Antibody Fv designs against a Treponema HPt domain-containing protein

The target is an HPt domain-containing protein from Treponema sp.: MDLCETLATINVDIEEALGRFMGNKDLLVMMYKKMPDSINKNKDIIPDIQAGNIDAAIQKAHTLKGNMGNLSIKPMYEAYAKITEQLRAGDTAGATEGVNAIQDYQNKLLEILANC

The starting Fv, numbered sequentially along its heavy (H:) and light (L:) chains, is: VH: QVQLTESGPGLVAPSQSLSITCTVSGFSETNYVDHWVRQPPGKGLEWLVVILTNGIAFYNSALKSRLSISKDNSKSQVFLKMNSLQTDDTAMYYCARASRKSYWGQGTTLTVSS VL: DIELTQSPATLSVTPGDSVSLSCRASQSVKDQLHWYQQKSHESPRLLIKYVSKLASGIPSRFSGSGSGTDFTLSINSVETEDFGMYFCQQGTGSSYTFGGGTKLEIK

Predicted starting complex, target first:
Amino acid sequence: MDLCETLATINVDIEEALGRFMGNKDLLVMMYKKMPDSINKNKDIIPDIQAGNIDAAIQKAHTLKGNMGNLSIKPMYEAYAKITEQLRAGDTAGATEGVNAIQDYQNKLLEILANC
Amino acid sequence: QVQLTESGPGLVAPSQSLSITCTVSGFSETNYVDHWVRQPPGKGLEWLVVILTNGIAFYNSALKSRLSISKDNSKSQVFLKMNSLQTDDTAMYYCARASRKSYWGQGTTLTVSS
Amino acid sequence: DIELTQSPATLSVTPGDSVSLSCRASQSVKDQLHWYQQKSHESPRLLIKYVSKLASGIPSRFSGSGSGTDFTLSINSVETEDFGMYFCQQGTGSSYTFGGGTKLEIK
Repeated sequence: MDLCETLATINVDIEEALGRFMGNKDLLVMMYKKMPDSINKNKDIIPDIQAGNIDAAIQKAHTLKGNMGNLSIKPMYEAYAKITEQLRAGDTAGATEGVNAIQDYQNKLLEILANC
Repeated sequence: QVQLTESGPGLVAPSQSLSITCTVSGFSETNYVDHWVRQPPGKGLEWLVVILTNGIAFYNSALKSRLSISKDNSKSQVFLKMNSLQTDDTAMYYCARASRKSYWGQGTTLTVSS
Repeated sequence: DIELTQSPATLSVTPGDSVSLSCRASQSVKDQLHWYQQKSHESPRLLIKYVSKLASGIPSRFSGSGSGTDFTLSINSVETEDFGMYFCQQGTGSSYTFGGGTKLEIK
């Protein structure tokens, strides 16, 4: 299966994302391949929470929310949208739980992108 | 009803810079990308640039050195800047927002003339 | 860049005629070929995506075919509202290209 077909099996809405790029599949694939770097730069949210660096945690969660939303990676978009709202409301326990809950999906996505 | 409105200077001298603003109203979706496309008089369309929410932009390679794009989410505005204008930059300039479907503005005319 | 060449440049027809518009790519664009309509004083409107898929709200008298480098837009029984410009568009690599257009005008 090509990359887009594989991503569709993990609840990435490829048709929606292609529409945003006016049907340029190559550009969409290029953007998916940039996501491992974005994820790795923004992954350490729990350490920020534990250190009391809540503004940094919010910035990382919000960045992931935006990137995942543009590429229609629905499970991560929804997770980081909720995490962002939880952190803004002071619910650090809920945010920590949310980050832990999305890790298996996130690791699967990273594995798919590493092998393309 | 979604509306995109382009506004720009209309007439500019060669070697000057262009700044065009796209203002979006009636749009409620949170995930979208924005494009700019131009159309010289009596000719076809030429794609210029796309920008994502994270600020990553992809430019027409022939124009990349002269183009930049930015936006102000609080005003629902997208900005196109083009430097070193020449007479063949004379065109109708359109913004488009693509989400579940694509919405286009009516365009604004730029004339580059001495 | 990939060039898209449309022919004919102008096509004069009477309402009720059926027509075909050609788009040729300088190299393969696979199935990433789309068609837009632009009426006088209007912005472009997507008609057909991915060679043959009608966009939402587009009448079934429009159809598309082709592959690789040769593509056709067909209009079965042209209506008065169909007159205007038609552009093919491709998106491959990190760029987008439009054809020069075919003007569909009343005879």

All structures and binding effects here are computed predictions, not experimental measurements.

The first design carries L:p.Gly91Arg in CDR-L3. From what the model says, it likely diminishes binding greatly relative to its parent, the starting Fv. L:Gly91 only grazes target Gly23, Asn24 and Lys25, and with arginine the complex cannot be placed reliably. A long, charged side chain may not fit so close to this target loop.

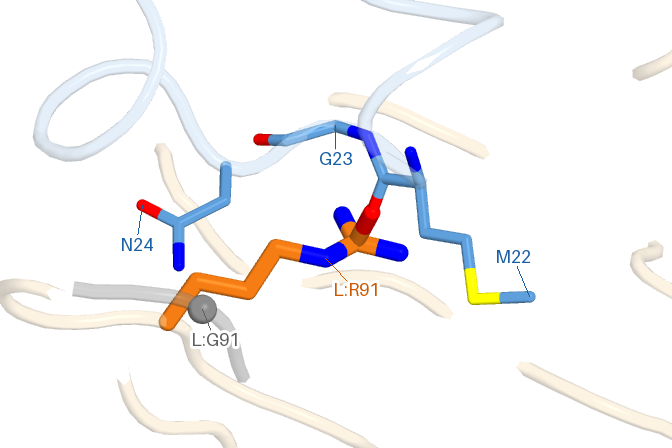
L:p.Gly91Arg is shown with the old residue in gray, the new one in orange, and target Met22, Gly23 and Asn24 in blue. Here and below, any dashes link polar atoms that lie close in one sampled model; the text follows the consensus of the predictions, so the two can differ.

With L:p.Tyr50Lys and L:p.Gly91Tyr set against the parent, the predicted advantage goes to the parent. In CDR-L2, L:Tyr50 rests against target Leu18 and Gly23, whereas lysine finds no lasting partner. The new L:Tyr91 reaches Gly23, but the salt bridge from L:Lys49 to target Glu15 disappears. Either mutation could be responsible.

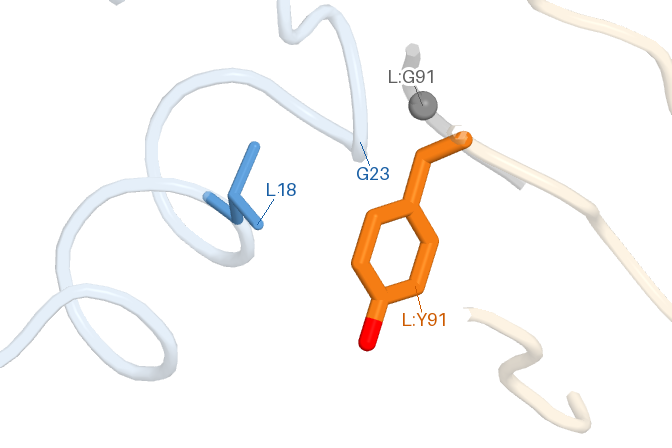
L:p.Gly91Tyr is shown near target Leu18 and Gly23, with the parent laid onto the new pose.

Assessed with L:p.Gly91Glu and L:p.Tyr96Arg, the binder is predicted to underperform the parent by far. In CDR-L3, L:Tyr96 hydrogen-bonds to the backbone of target Phe21 and lies against Phe21, Met22, Asn24 and Leu27. The variant yields no dependable binding geometry, perhaps because charges are costly to bury beside this largely nonpolar patch.

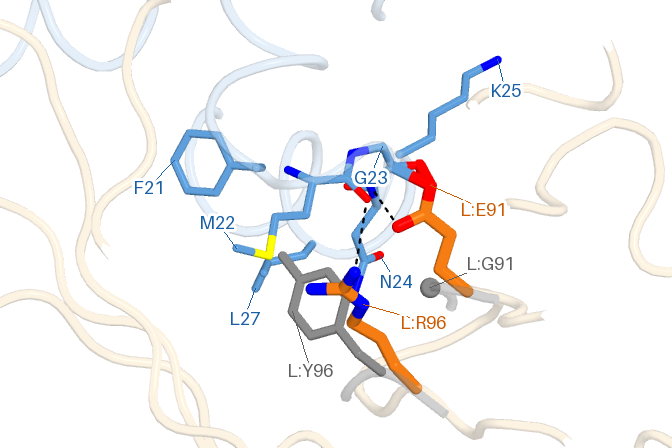
L:p.Tyr96Arg and L:p.Gly91Glu are shown with target Phe21 through Lys25 and Leu27.

The model suggests that H:p.Asn54Asp with H:p.Arg100Lys likely leaves binding about the same. Aspartate keeps the CDR-H2 hydrogen bond to target Asn67, as its similar shape allows, and in CDR-H3 lysine gives up only a marginal contact with target Glu16. Neither mutation is kept.

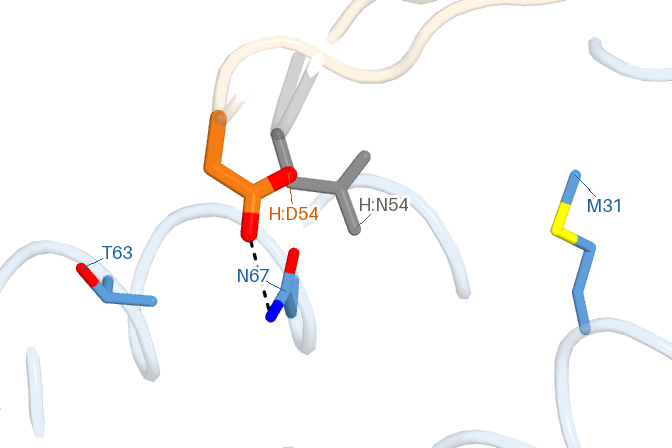
H:p.Asn54Asp is shown with target Met31, Thr63 and Asn67.

For L:p.Gln89Tyr and L:p.Gly91Leu versus the parent, predicted binding favors the parent. Tyrosine loses the glutamine's faint contact with target Met22, while leucine settles against target Asn24. Elsewhere, the H:Thr30 hydrogen bond to target Tyr77 and the L:Lys49 salt bridge are lost, suggesting that added bulk in CDR-L3 shifts how the Fv sits.

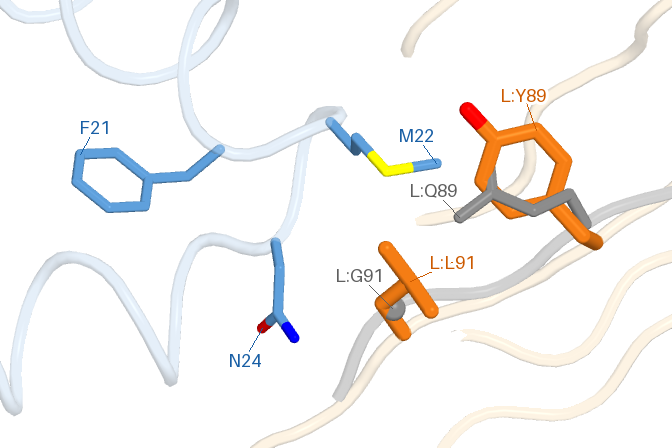
L:p.Gly91Leu and L:p.Gln89Tyr are shown with target Phe21, Met22 and Asn24.

Assessed with H:p.Ala98Trp in CDR-H3, the binder is predicted to outperform the parent. Alanine meets only target Arg20, while tryptophan spans Arg20 and Met22. A broad indole ring suits both the arginine side chain and the flexible, nonpolar methionine. That coverage plausibly outweighs the loss of backbone hydrogen bonds from H:Asn31 to target Arg20 and from H:Thr53 to target Asn70. This design becomes the parent.

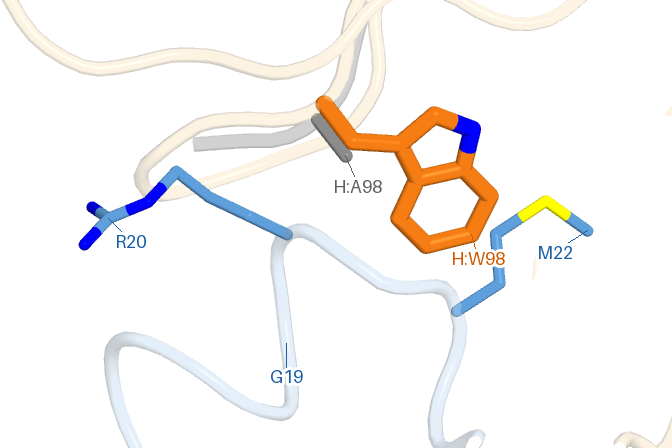
H:p.Ala98Trp is shown with target Gly19, Arg20 and Met22.

According to the model, L:p.Gly91Met with L:p.Gly93His likely weakens binding sharply. Methionine gains contact with target Met22 and Asn24. However, the backbone of L:Gly93 hydrogen-bonds to target Asn24, Asp26 and Leu27, and histidine merely brushes Asp26. These glycines may permit a close backbone approach that extra side-chain packing cannot replace.

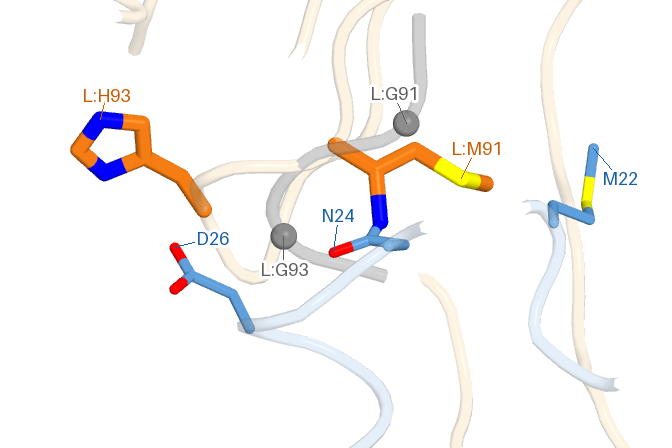
L:p.Gly91Met and L:p.Gly93His are shown with target Met22, Asn24 and Asp26.

Comparing H:p.Tyr32Pro plus L:p.Ser94Gly with the parent gives the parent a large predicted advantage. H:Tyr32 hardly meets the target, but its CDR-H1 neighbors suffer in the variant: H:Thr30 loses its bond to target Tyr77, and H:Val33 leaves target Phe21. Glycine also gives up the serine's packing against target Met30. Proline may distort CDR-H1, although this pair does not isolate its effect.

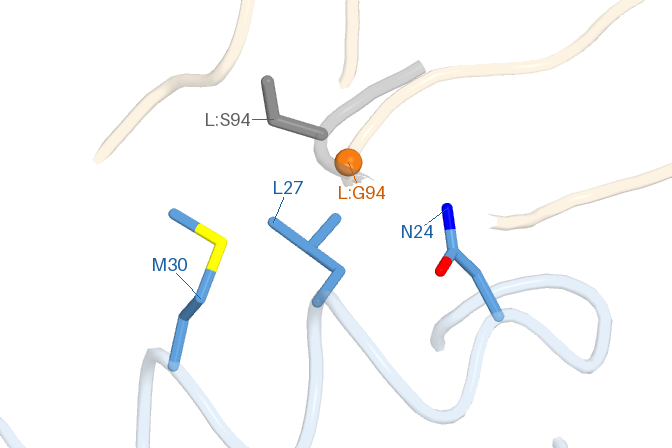
L:p.Ser94Gly is shown with target Asn24, Leu27 and Met30.

With H:p.Phe58Val, H:p.Ser99Thr and L:p.Ser95Arg, the binder is expected to perform like the parent. In CDR-H2, valine reaches the same target Leu27, Met30 and Met31 as phenylalanine, so a smaller nonpolar group may suffice. H:Thr99 stays peripheral, and L:Arg95 keeps a bond to target Asn24 that runs through the binder's backbone. The parent is retained.

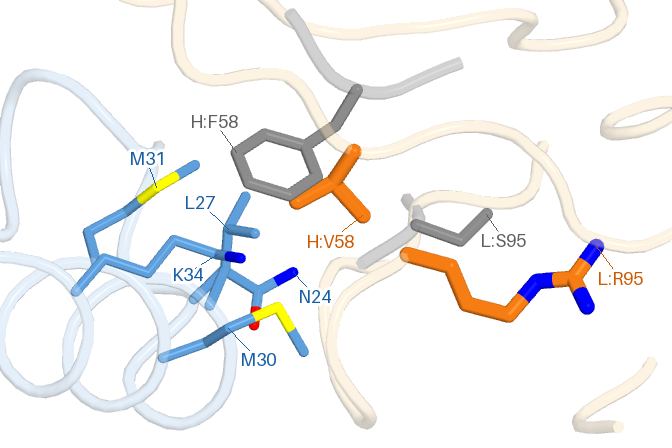
H:p.Phe58Val and L:p.Ser95Arg are shown with target Asn24, Leu27, Met30, Met31 and Lys34.

From what the model says, H:p.Asn54Thr with L:p.Ser94Gly likely enhances binding. Threonine preserves the hydrogen bond to target Asn67 and adds packing against Gly66 and Asn67. Its methyl group plausibly suits the helix surface that glycine leaves open. Next door, H:Thr53 regains its backbone bond to target Asn70, while L:Gly94 only skims target Asp26 and Met30. The contacts point toward threonine, but neither mutation is tested alone. Both pass into the new parent.

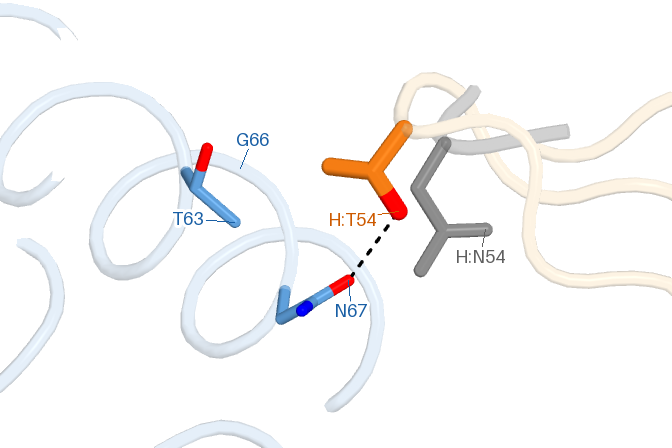
H:p.Asn54Thr is shown with target Thr63, Gly66 and Asn67.

H:p.Leu52Asp versus the parent is a tie in predicted binding. This CDR-H2 leucine lies against target Phe21 and Asn70. Aspartate leaves Phe21 and forms a hydrogen bond to Asn70, while the backbones of H:Tyr32 and H:Thr53 lose theirs to that residue. Gains and losses appear to cancel, and leucine stays.

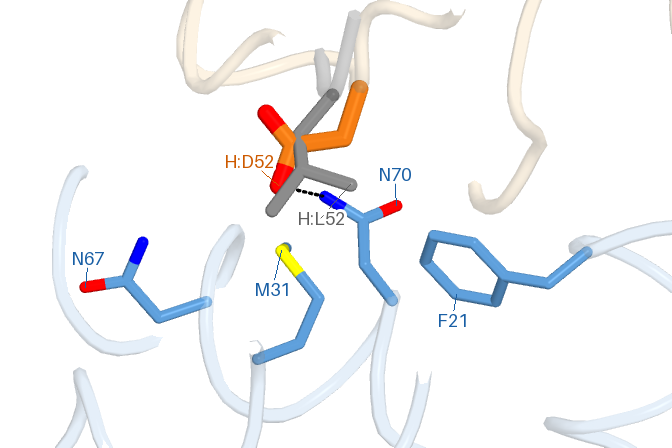
H:p.Leu52Asp is shown with target Phe21, Met31, Asn67 and Asn70.

Assessed with H:p.Leu52Tyr, L:p.Tyr50His and L:p.Gly93Ser, the binder is predicted to fall far short of the parent. In the parent, these positions contact target Phe21 and Asn70, Gly23, and Asp26, respectively. No trustworthy arrangement emerges for the variant, so there are no new contacts to show which mutation does the harm.

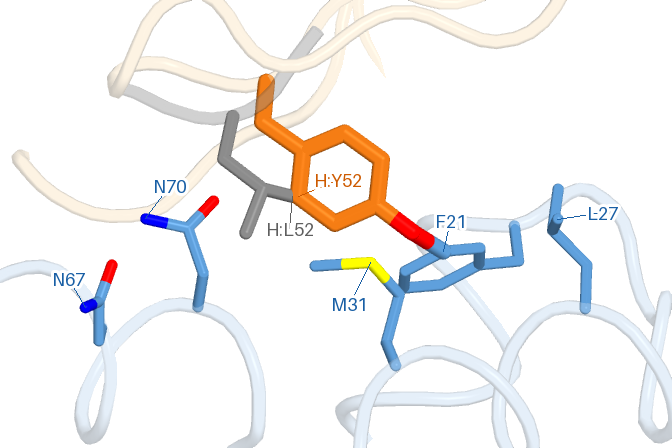
H:p.Leu52Tyr is shown with target Phe21, Leu27, Met31, Asn67 and Asn70.

The model indicates that H:p.Leu52Phe, H:p.Ile56Thr and L:p.Tyr96Phe together likely diminish binding greatly. H:Phe52 extends to target Met31, Asn67 and Leu71, and H:Thr56 trades packing against target Lys34 for a hydrogen bond to Asn67. L:Phe96 lacks the hydroxyl that bonds to the backbone of target Phe21, and it also leaves Leu27. The backbone bonds from H:Tyr32 and H:Thr53 to target Asn70 vanish, but they also vanish in the neutral aspartate design, so that loss alone cannot explain the drop. Crowding by the ring at H:52 is one possibility.

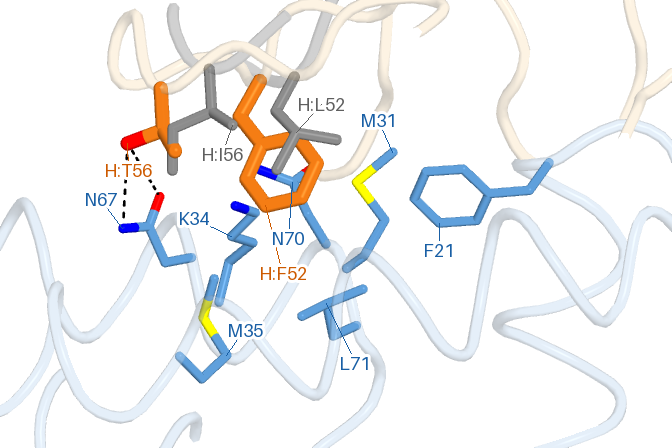
H:p.Leu52Phe and H:p.Ile56Thr are shown with target Phe21, Met31, Lys34, Asn67, Asn70 and Leu71.

With H:p.Thr53Ser, H:p.Ser102Pro and L:p.Tyr96Ile set against the parent, the predicted advantage goes to the variant. H:Ser53 keeps the backbone and side-chain bonds to target Asn70, and H:102 in CDR-H3 has no persistent target contact before or after. L:Ile96 stays against target Met22 and Asn24, giving up Leu27 and the bond to Phe21. A new main-chain hydrogen bond joins L:Gly91 to target Lys25. The smaller isoleucine may let CDR-L3 settle closer, and proline may stiffen CDR-H3, but their contributions cannot be separated. All three mutations carry forward.

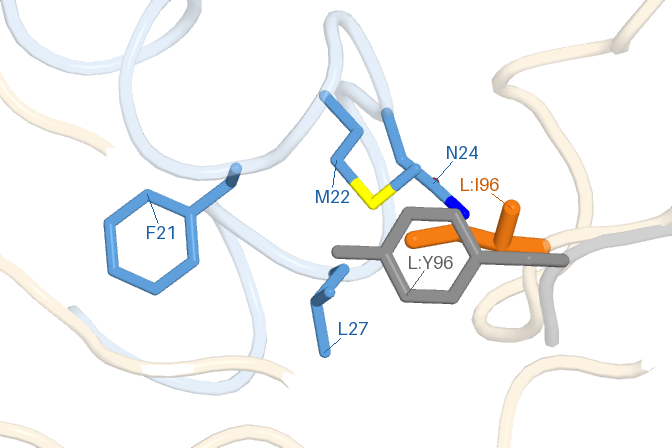
L:p.Tyr96Ile is shown with target Phe21, Met22, Asn24 and Leu27.

Carrying L:p.Gln89Ile, the binder is predicted to underperform this parent by a wide margin. L:Gln89 now hydrogen-bonds to the backbone of target Met22. Isoleucine still touches Met22 but has no polar group to make that bond, and the link from L:Gly91 to target Lys25 goes too. The glutamine amide probably helps align CDR-L3 with the target loop.

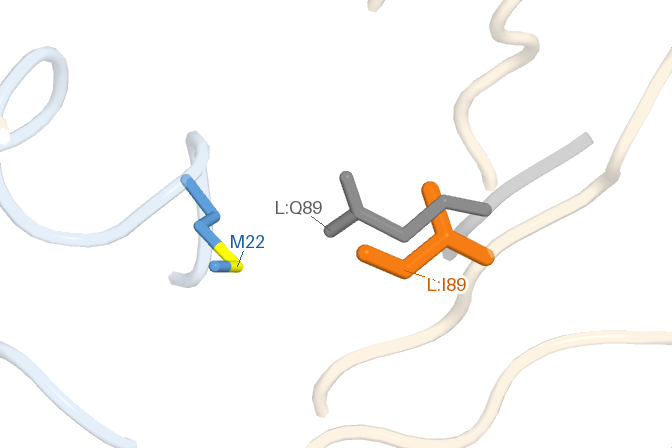
L:p.Gln89Ile is shown with target Met22.

By the model's account, H:p.Val33Thr, L:p.Gln89Glu and L:p.Gly91Leu likely reduce binding severely. In CDR-H1, threonine adds a hydrogen bond to the backbone of target Arg20 but loses the valine's contact with Asn70. Glutamate, lacking glutamine's donor group, no longer bonds to target Met22. L:Leu91 leans on target Asn24 in place of the main-chain bond to Lys25. The light-chain losses echo earlier designs, though no single mutation can be blamed.

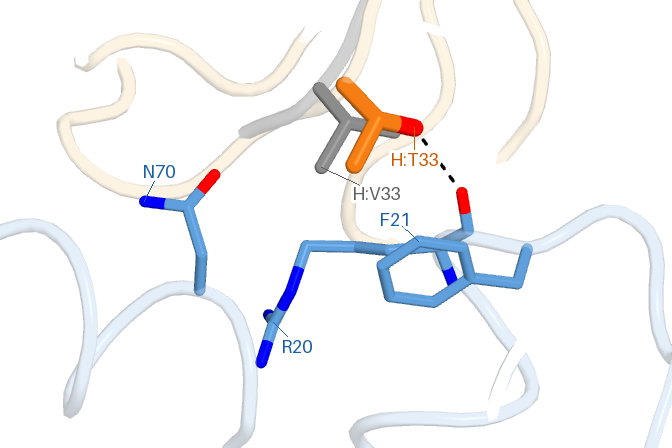
H:p.Val33Thr is shown with target Arg20, Phe21 and Asn70.

The best design combines H:p.Thr53Ser, H:p.Asn54Thr, H:p.Ala98Trp, H:p.Ser102Pro, L:p.Ser94Gly and L:p.Tyr96Ile. It is predicted to bind far better than the starting Fv, with a confidently modelled interface.

Its sequence is: VH: QVQLTESGPGLVAPSQSLSITCTVSGFSETNYVDHWVRQPPGKGLEWLVVILSTGIAFYNSALKSRLSISKDNSKSQVFLKMNSLQTDDTAMYYCARWSRKPYWGQGTTLTVSS VL: DIELTQSPATLSVTPGDSVSLSCRASQSVKDQLHWYQQKSHESPRLLIKYVSKLASGIPSRFSGSGSGTDFTLSINSVETEDFGMYFCQQGTGGSITFGGGTKLEIK

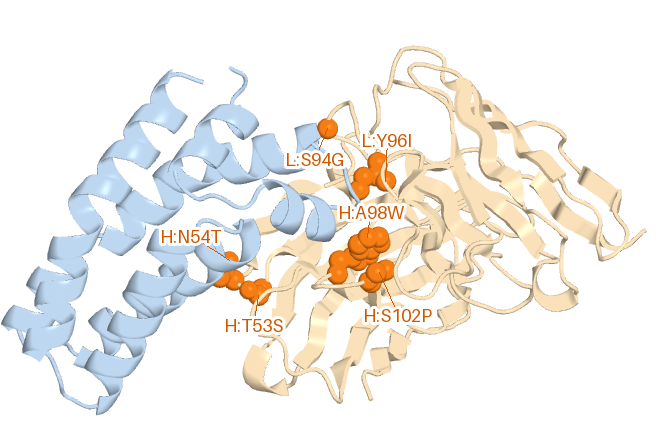
The whole final complex is shown with the target in pale blue, the binder in pale orange, and side chains that differ from the start as orange spheres.

Against this target, the predictions favor nonpolar coverage of Arg20, Phe21 and Met22. Tryptophan at H:98 is the only gain traced to a single mutation, and it works alongside H:Val33, H:His35 and L:Ile96. H:Trp47, H:Val50 and H:Phe58 extend the coverage to target Leu27, with H:Phe58 also reaching Met30. Valine appears tolerable at H:58. On the target helix bearing Gly66, Asn67 and Asn70, the favored design uses small hydroxyl side chains, H:Ser53 and H:Thr54, although each arrives with other mutations.

Along target Met22 to Asp26, the predictions favor a compact CDR-L3, with glutamine at L:89 to bond to the target backbone, glycines at L:91 and L:93, and a backbone bond from L:95. They argue against enlarging either glycine or replacing L:Gln89, since every design that does so fares worse. Aromatic rings at H:52, proline at H:32, arginine at L:96 and replacement of L:Tyr50 also look best avoided, though that evidence comes only from combined mutations.